Designing a minibinder against a Chitinophaga lipocalin-like protein

The target is a lipocalin-like protein from Chitinophaga.

Target sequence: MKNKYYFLPLLLCLLAIACSKKSTPPEGVEGKWLLIKAEGGISGSEHEITNRQEAIFAHDTFRLVINGLQVRATHYRLETAPGDNTWKLITNDSTITNYITIKPYALVFTDDIVDGMTLTYKRE

Starting binder sequence: PLEEIVKAIYELVKEGVSPEEFARRLAEVSGYDEEEIRETAERRLKAGPDVEHVRRVYFSVGFDVLFLVAQAQQ

Backbone model:
């Protein structure tokens, strides 16, 4: 007689594989980020940051806040992109795709468009 | 104020206006130079003519203007 225990271990493995394939935002993007540098954009210059601009990632929500005024709030997701620690930021409020590079203490937004702005944040 | 600029960005993108109308209305609400807005939008539009590219361009130019106006405020 064949041993039926082979089917039970196989079934458990399949369940574990299915559970482990859930898509989640990469660790380290969560929290508040303070803008420290801006380069490029419509004027093309490097800009001294003269106010408090924050990017906030909380669960599936992306917010931009300027001097305490929320100027953008939307759902977001991250998709894979070429490059180390680099992702496509997809937001529900627009069709704009930014590349973000996520490091433990730095976050870099790159706008993939002609003369697009590059924004560098530090973790708050 | 920044709130009116943000509102205008979303409205103009939704309406799908011409680059000329986009530049005029964004300049009116923001105080930023209309010609620079129009030239930047036209330059970015030349890279692709489809509807999704137009929306992308208007968002990108609009938020650039928002950033610059916010930086001019103290």
């Amino acid at each position: 007689m064949k041993n039926k225990y082979y089917f039970l271990p196989l079934l458990l493995c399949l369940l574990a594989i299915a559970c482990s394939k859930k898509s989640t935002p990469p660790e380290g993007v969560e929290g508040k980020w303070l803008l420290i540098k801006a380069e490029g954009g419509i004027s093309g210059s490097e800009h001294e940051i003269t106010n408090r601009q924050e990017a906030i990632f909380a669960h599936d929500t992306f917010r931009l806040v300027i001097n305490g005024l929320q100027v953008r709030a939307t759902h977001y997701r991250l998709e894979t992109a070429p490059g180390d620690n680099t992702w496509k930021l997809i937001t529900n409020d627009s069709t704009i795709t930014n590349y973000i590079t996520i490091k433990p203490y730095a976050l870099v937004f790159t706008d993939d468009i002609v003369d697009g702005m590059t924004l560098t944040y530090k973790r708050e | 104020p920044l709130e009116e600029i943000v509102k205008a960005i979303y409205e103009l993108v939704k309406e799908g206006v011409s680059p000329e109308e986009f530049a005029r209305r964004l300049a009116e609400v923001s105080g930023y130079d209309e010609e620079e807005i129009r030239e930047t939008a036209e330059r970015r539009l030349k890279a692709g003519p489809d509807v999704e590219h137009v929306r992308r361009v208007y968002f990108s130019v609009g938020f650039d203007v928002l950033f610059l106006v916010a930086q001019a405020q103290q």

Every structure and binding effect here is a computed prediction, presumably a reasonable guess but never measured.

The first mutant carries E36K, in helix 3 of the binder, where the glutamate rests against target I42. Versus the starting design, E36K is predicted to bind better, and it becomes the current lead. The lysine still touches I42, while binder F59 gains target R72 and binder L68 gains target S43. The reversed charge may suit a target face that carries D111, D112 and D115, although the lysine forms no salt bridge.

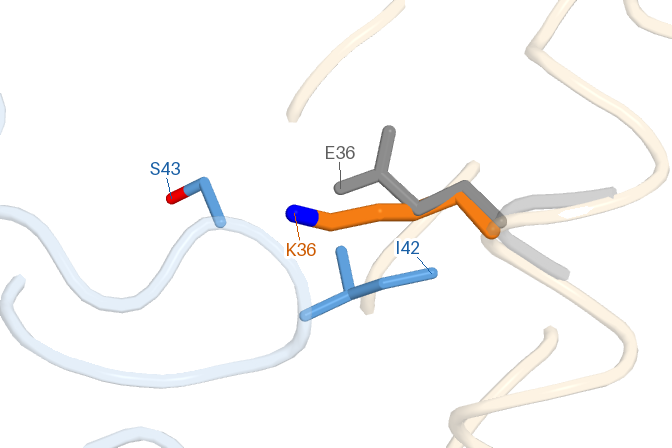
E36K near target I42 and S43, with the old side chain in gray, the new one in orange and target residues in blue. Throughout, dashed lines are the polar contacts of just the one model drawn; some don't hold up in repeat predictions, and the text doesn't count them.

Q74S changes the binder's C-terminal residue, a glutamine that only grazes target T50. The predicted verdict on binding is steady, so the change is not kept. The serine hydrogen bonds to both the side chain and the backbone of T50, but binder Q71 loses its hydrogen bond to target Q53 and binder S60 leaves target I113. The gains and losses may simply cancel.

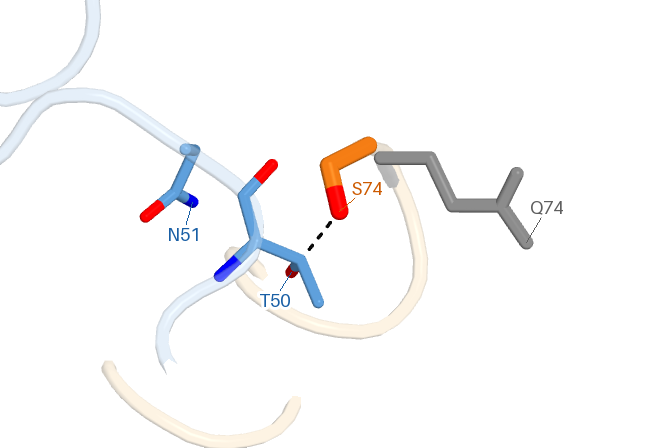
Q74S with target T50 and N51.

S60K replaces a small helix 4 residue that lies against target I113. With this change, predicted binding suffers, and serine stays. The lysine makes a salt bridge to target D111, hydrogen bonds to the backbone of target T97 and touches target I96 and I113. However, binder F59, D64 and L68 each lose a contact, which suggests that fitting in the long side chain disturbs the rest of the helix.

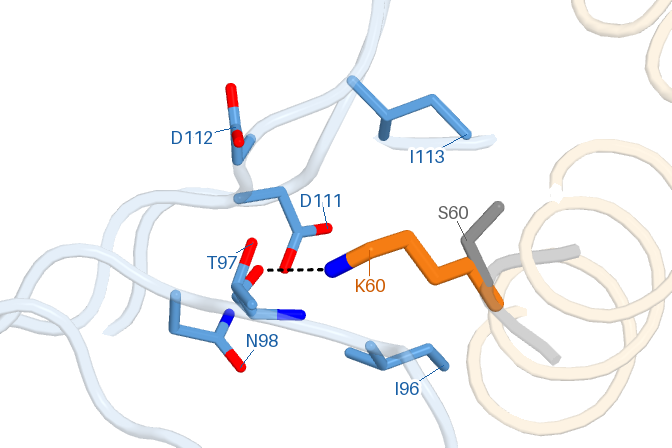
S60K among target I96, T97, D111 and I113.

F59H alters a helix 4 phenylalanine that touches target R72, D93, S94 and I96. Modelled binding by this mutant trails that of the current lead. The histidine retains only I96. A smaller, more polar ring probably covers this patch less well than phenylalanine does.

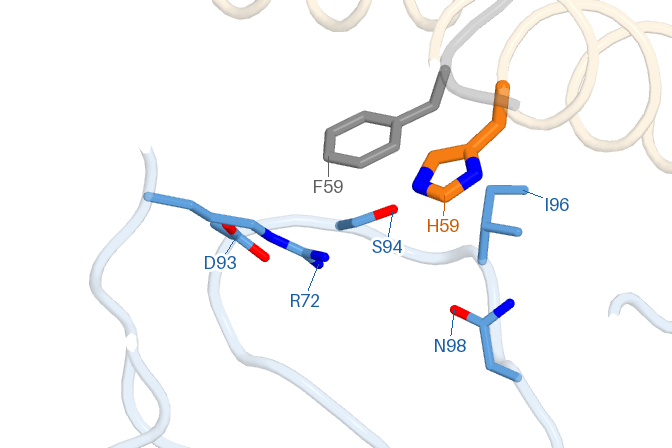
F59H with target R72, D93, S94 and I96.

The next mutant combines V6A and Y32F. Binder V6, in helix 1, meets target V71, and binder Y32, in a loop, meets target I42. Under these changes, the interface is expected to become neither stronger nor weaker, and neither is kept. Both new residues hold the same partners, so the valine's extra bulk and the tyrosine's hydroxyl appear dispensable, at least when removed together.

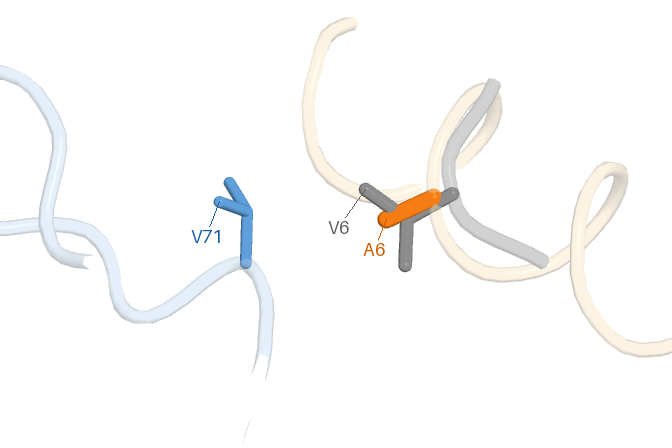
V6A beside target V71.

K36F puts an aromatic ring in place of the helix 3 lysine that leans on target I42. After this change, the binder shows a large predicted loss in affinity relative to the current lead. The ring still touches I42, but binder Y32 loses that residue, binder Y10 no longer rests on target D93, and binder F59 leaves target R72. Removing the positive charge and crowding the binder's own Y32 could both contribute.

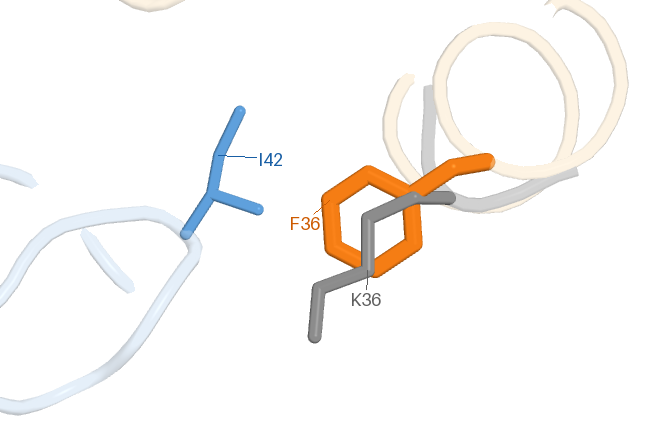
K36F beside target I42.

E3D shortens a helix 1 glutamate that contacts target L69. Versus the current lead, E3D is predicted to bind equally well, and it is set aside. The aspartate hardly reaches L69, so this contact probably contributes little.

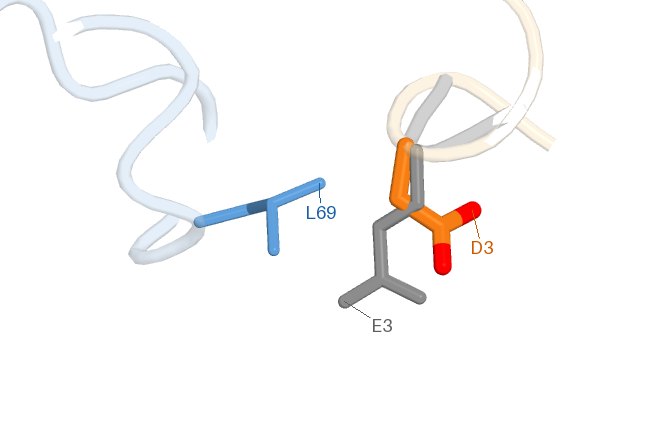
E3D beside target L69.

A47Y enlarges a helix 3 alanine that has no consistent contact with the target. The computed verdict is improved binding, and this mutant becomes the current lead, carrying E36K with it. The tyrosine reaches target V114, and binder Q71 regains a hydrogen bond to the backbone of target T50. The ring likely helps by covering a nonpolar side chain that alanine is too short to reach.

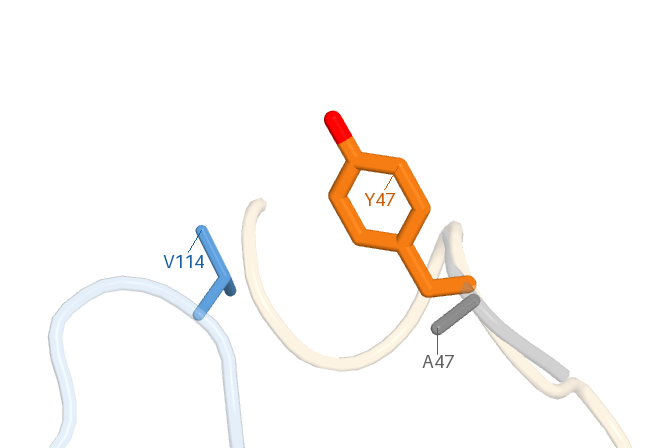
A47Y beside target V114.

Q74N shortens the binder's terminal glutamine, which now lies against target T50 and N51. As for this change, predicted binding is unaffected, and glutamine stays. The asparagine keeps only T50. Binder Y47 also loses target V114 without evident cost, a caution against crediting the tyrosine's benefit wholly to that contact.

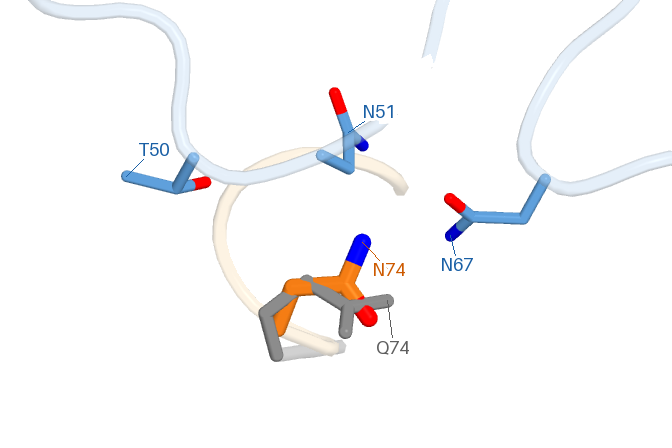
Q74N with target T50, N51 and N67.

F63W and D64E come together in helix 4. Binder F63 touches target R72, while binder D64 touches target G41 and I42 and hydrogen bonds to the I42 backbone. Predicted binding by the double mutant surpasses that of the current lead, and both changes are carried forward. The tryptophan spans target V71 and R72. The glutamate keeps G41 and the backbone bond and reaches target M117, though it sits near the like charge of target D111. Both larger side chains may fill the interface more fully, but their contributions cannot be separated.

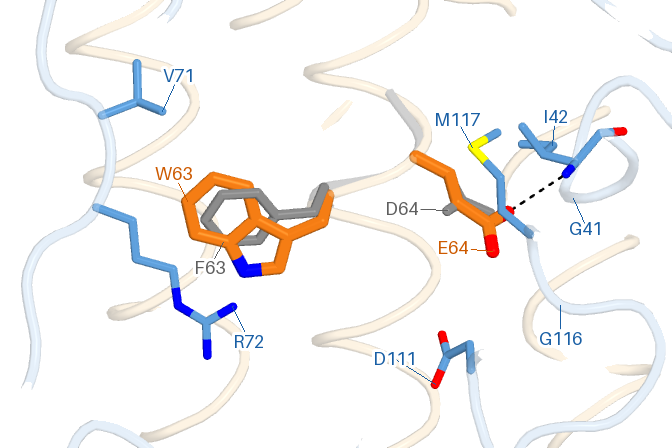
F63W and D64E with target G41, I42, V71, R72, D111 and M117.

R44K exchanges one positive residue for another in helix 3. The arginine lies along target I113 and V114 and hydrogen bonds to the backbone of target V114 and D115. Under R44K, the modelled interface becomes weaker. The lysine touches I113 and D115 but makes neither backbone bond. Charge alone seems insufficient here: arginine's broad guanidinium group can donate hydrogen bonds to neighboring carbonyls in a geometry that lysine does not easily match.

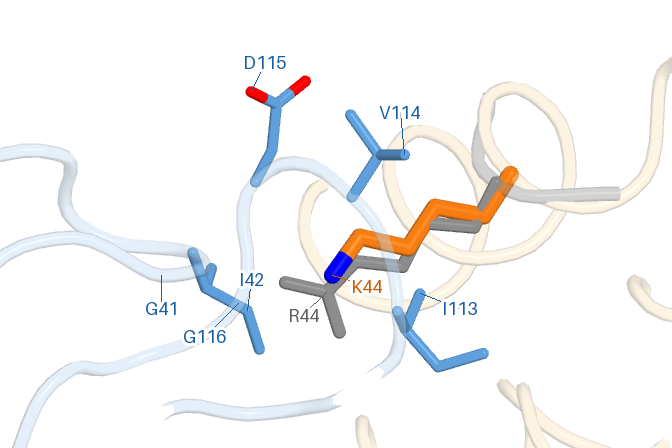
R44K with target I113, V114 and D115.

R55Q removes the charge from a helix 4 residue that only brushes target I96. After this change, the binder shows predicted parity in affinity with the current lead, which stands. The glutamine is similarly peripheral, just skimming target T95. Neither side chain seems engaged enough to matter much.

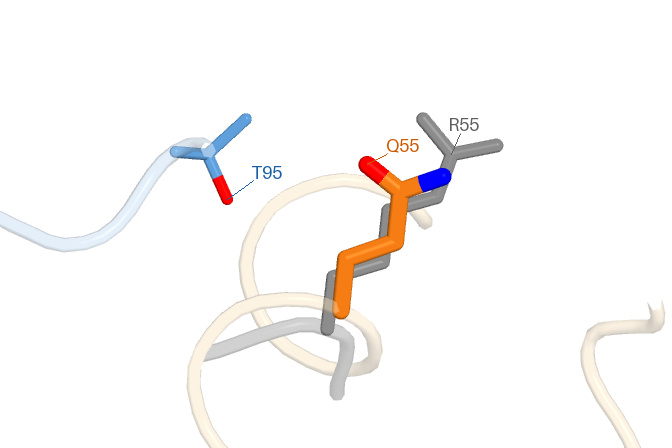
R55Q beside target T95.

L68A trims a helix 4 leucine that contacts target S43 and H47. Versus the current lead, L68A is expected to bind about as well, and leucine is retained. The alanine scarcely reaches S43, but binder K36 gains a hydrogen bond to the backbone of target I42, and binder E64 settles against the same residue. Either these adjustments compensate or the leucine adds little.

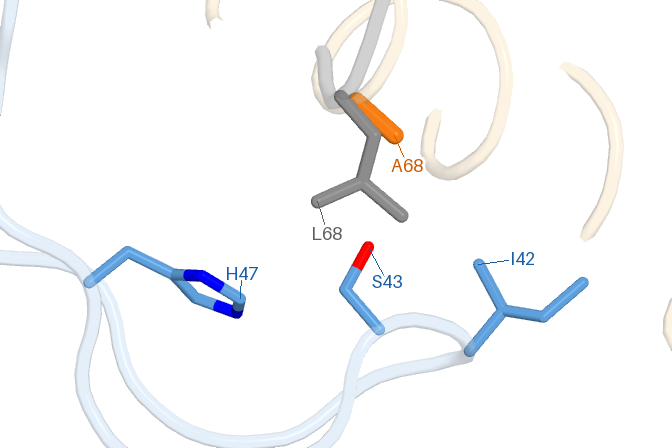
L68A with target I42, S43 and H47.

W63F with E64N restores the binder's original ring at 63 and places a neutral amide at 64. The tryptophan covers target V71 and R72, and the glutamate meets target G41, M117 and the I42 backbone, close to target D111. The predicted verdict is worsened binding. The phenylalanine loses V71, whereas the asparagine keeps the glutamate's partners without the like-charge pairing. This hints that the larger ring matters, but with both residues changed, a preference for glutamate at 64 remains possible.

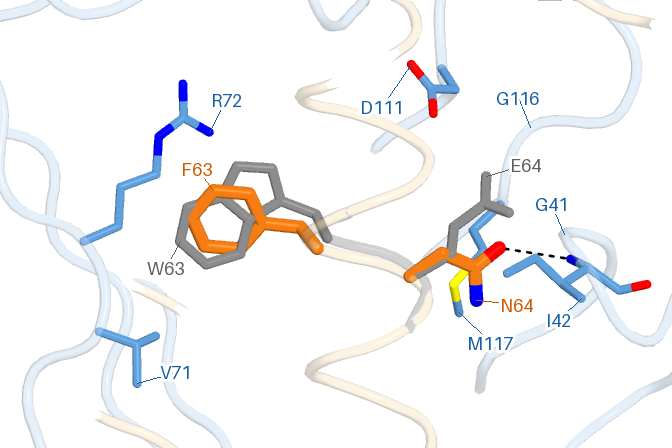
W63F and E64N with target G41, I42, V71, R72, D111 and M117.

R55Q now appears alongside R56T in helix 4. Binder R55 only brushes target I96, while binder R56 rests on it and hydrogen bonds to the backbone of target D112. With this pair, computed binding suffers. The glutamine skims target T95, and the threonine hydrogen bonds to T95 and touches I96 but does not reach D112. Since R55Q alone makes little difference, R56T is the likely cause, perhaps through loss of the backbone bond and the positive charge.

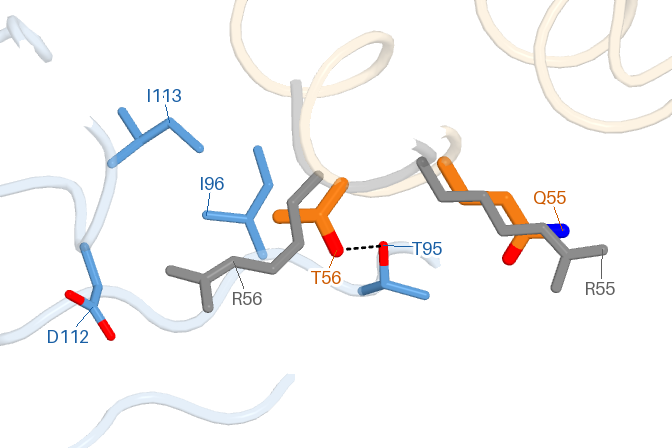
R55Q and R56T with target T95, I96, D112 and I113.

K36R keeps the positive charge of the helix 3 lysine that touches target I42. Predicted binding by this mutant resembles that of the current lead, so lysine stays. The arginine holds the contact and adds a hydrogen bond to the I42 backbone, with no clear benefit. As lysine outperforms both glutamate and phenylalanine in the predictions, and arginine matches it, this position appears to prefer a long, flexible, positive side chain.

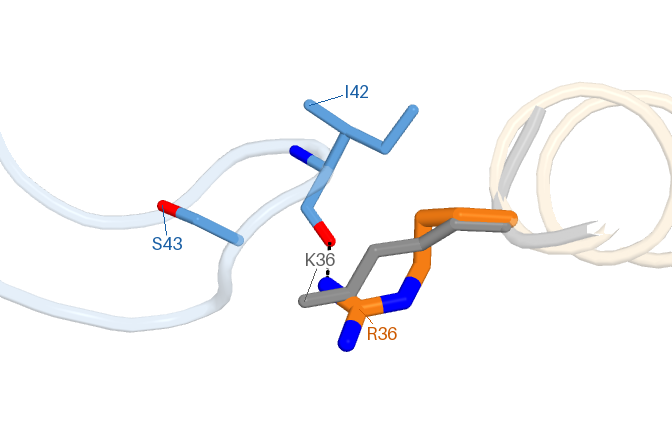
K36R with target I42 and S43.

Q74N is tried again, now in a binder containing W63 and E64, where the terminal glutamine still contacts target T50 and N51. Under this change, the predicted interface becomes neither stronger nor weaker, and the current lead stands. This time the asparagine keeps both partners and hydrogen bonds to the T50 backbone. Such a bond at a chain end may earn little because water offers a comparable one.

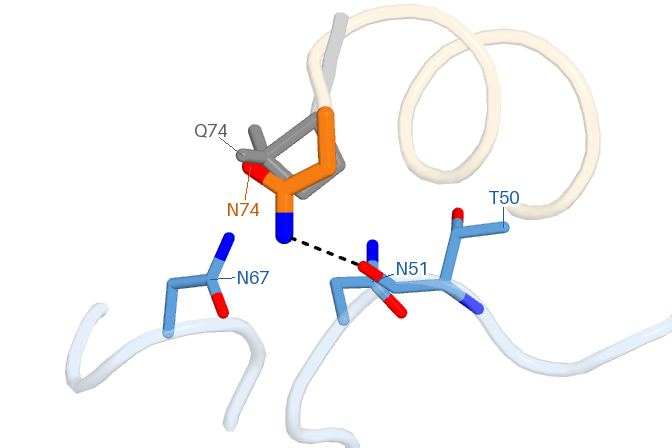
Q74N near target T50, N51 and N67.

R56F puts a nonpolar ring in place of the helix 4 arginine that contacts target I96 and the backbone of target D112. After this change, the binder shows a predicted loss in affinity relative to the current lead. The phenylalanine touches target I96, D112 and I113, but its ring cannot donate the hydrogen bond. Threonine and phenylalanine both give up that bond and the positive charge, and both cost binder E52 its bond to target T95. Added packing apparently does not make up for these losses.

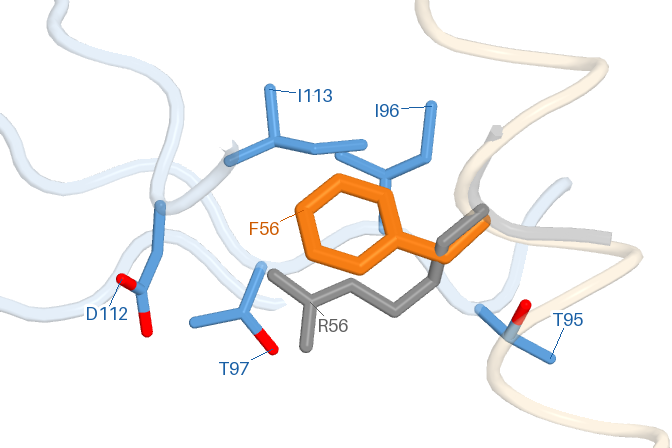
R56F with target T95, I96, D112 and I113.

F67Q makes a polar residue of the helix 4 phenylalanine that nestles among target L35, A38, H47, I49, Q53 and M117. Versus the current lead, F67Q is predicted to bind worse. The glutamine makes only glancing contact with L35, Q53 and M117, and binder L66 loses target V71. A flexible amide probably leaves this largely hydrophobic pocket underfilled.

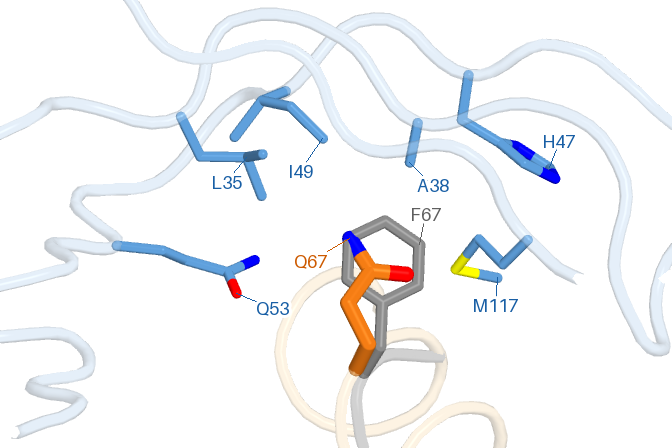
F67Q among target L35, A38, H47, I49, Q53 and M117.

The best design overall carries E36K, A47Y, F63W and D64E. It is predicted to bind far better than the starting design, and its interface is modelled with confidence.

Final binder sequence: PLEEIVKAIYELVKEGVSPEEFARRLAEVSGYDEEKIRETAERRLKYGPDVEHVRRVYFSVGWEVLFLVAQAQQ

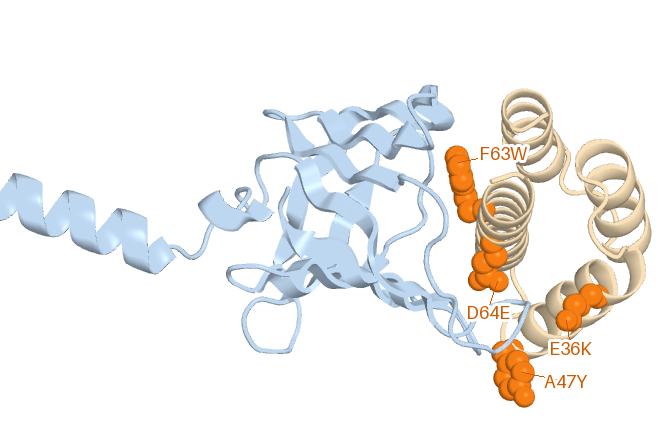
The whole final complex, with the target in pale blue, the binder in pale orange and the side chains that differ from the start as orange spheres.

The predictions favor a binder that presents aromatic rings along helix 4: F67 in the pocket around target L35, I49 and M117, and F59 against target R72, S94 and I96. They also favor W63 and E64 as a pair, with the ring across target V71 and R72 and the acid at the backbone of target I42.

Along the target loop from D112 to D115, the predictions favor arginines at binder positions 44 and 56, probably for their hydrogen bonds to the backbone, and a tyrosine at binder position 47, within reach of target V114. Beside target I42, binder position 36 does best with lysine or arginine. Binder positions 3, 6, 32, 55, 68 and 74 tolerate the changes tried.

The choices the predictions discourage in the binder are glutamate or phenylalanine at 36, lysine at 44 or 60, polar replacements for the rings at 59 and 67, and side chains at 56 that give up the bond to target D112. A new salt bridge or hydrogen bond does not by itself improve predicted binding, so each has to be weighed against the contacts it displaces.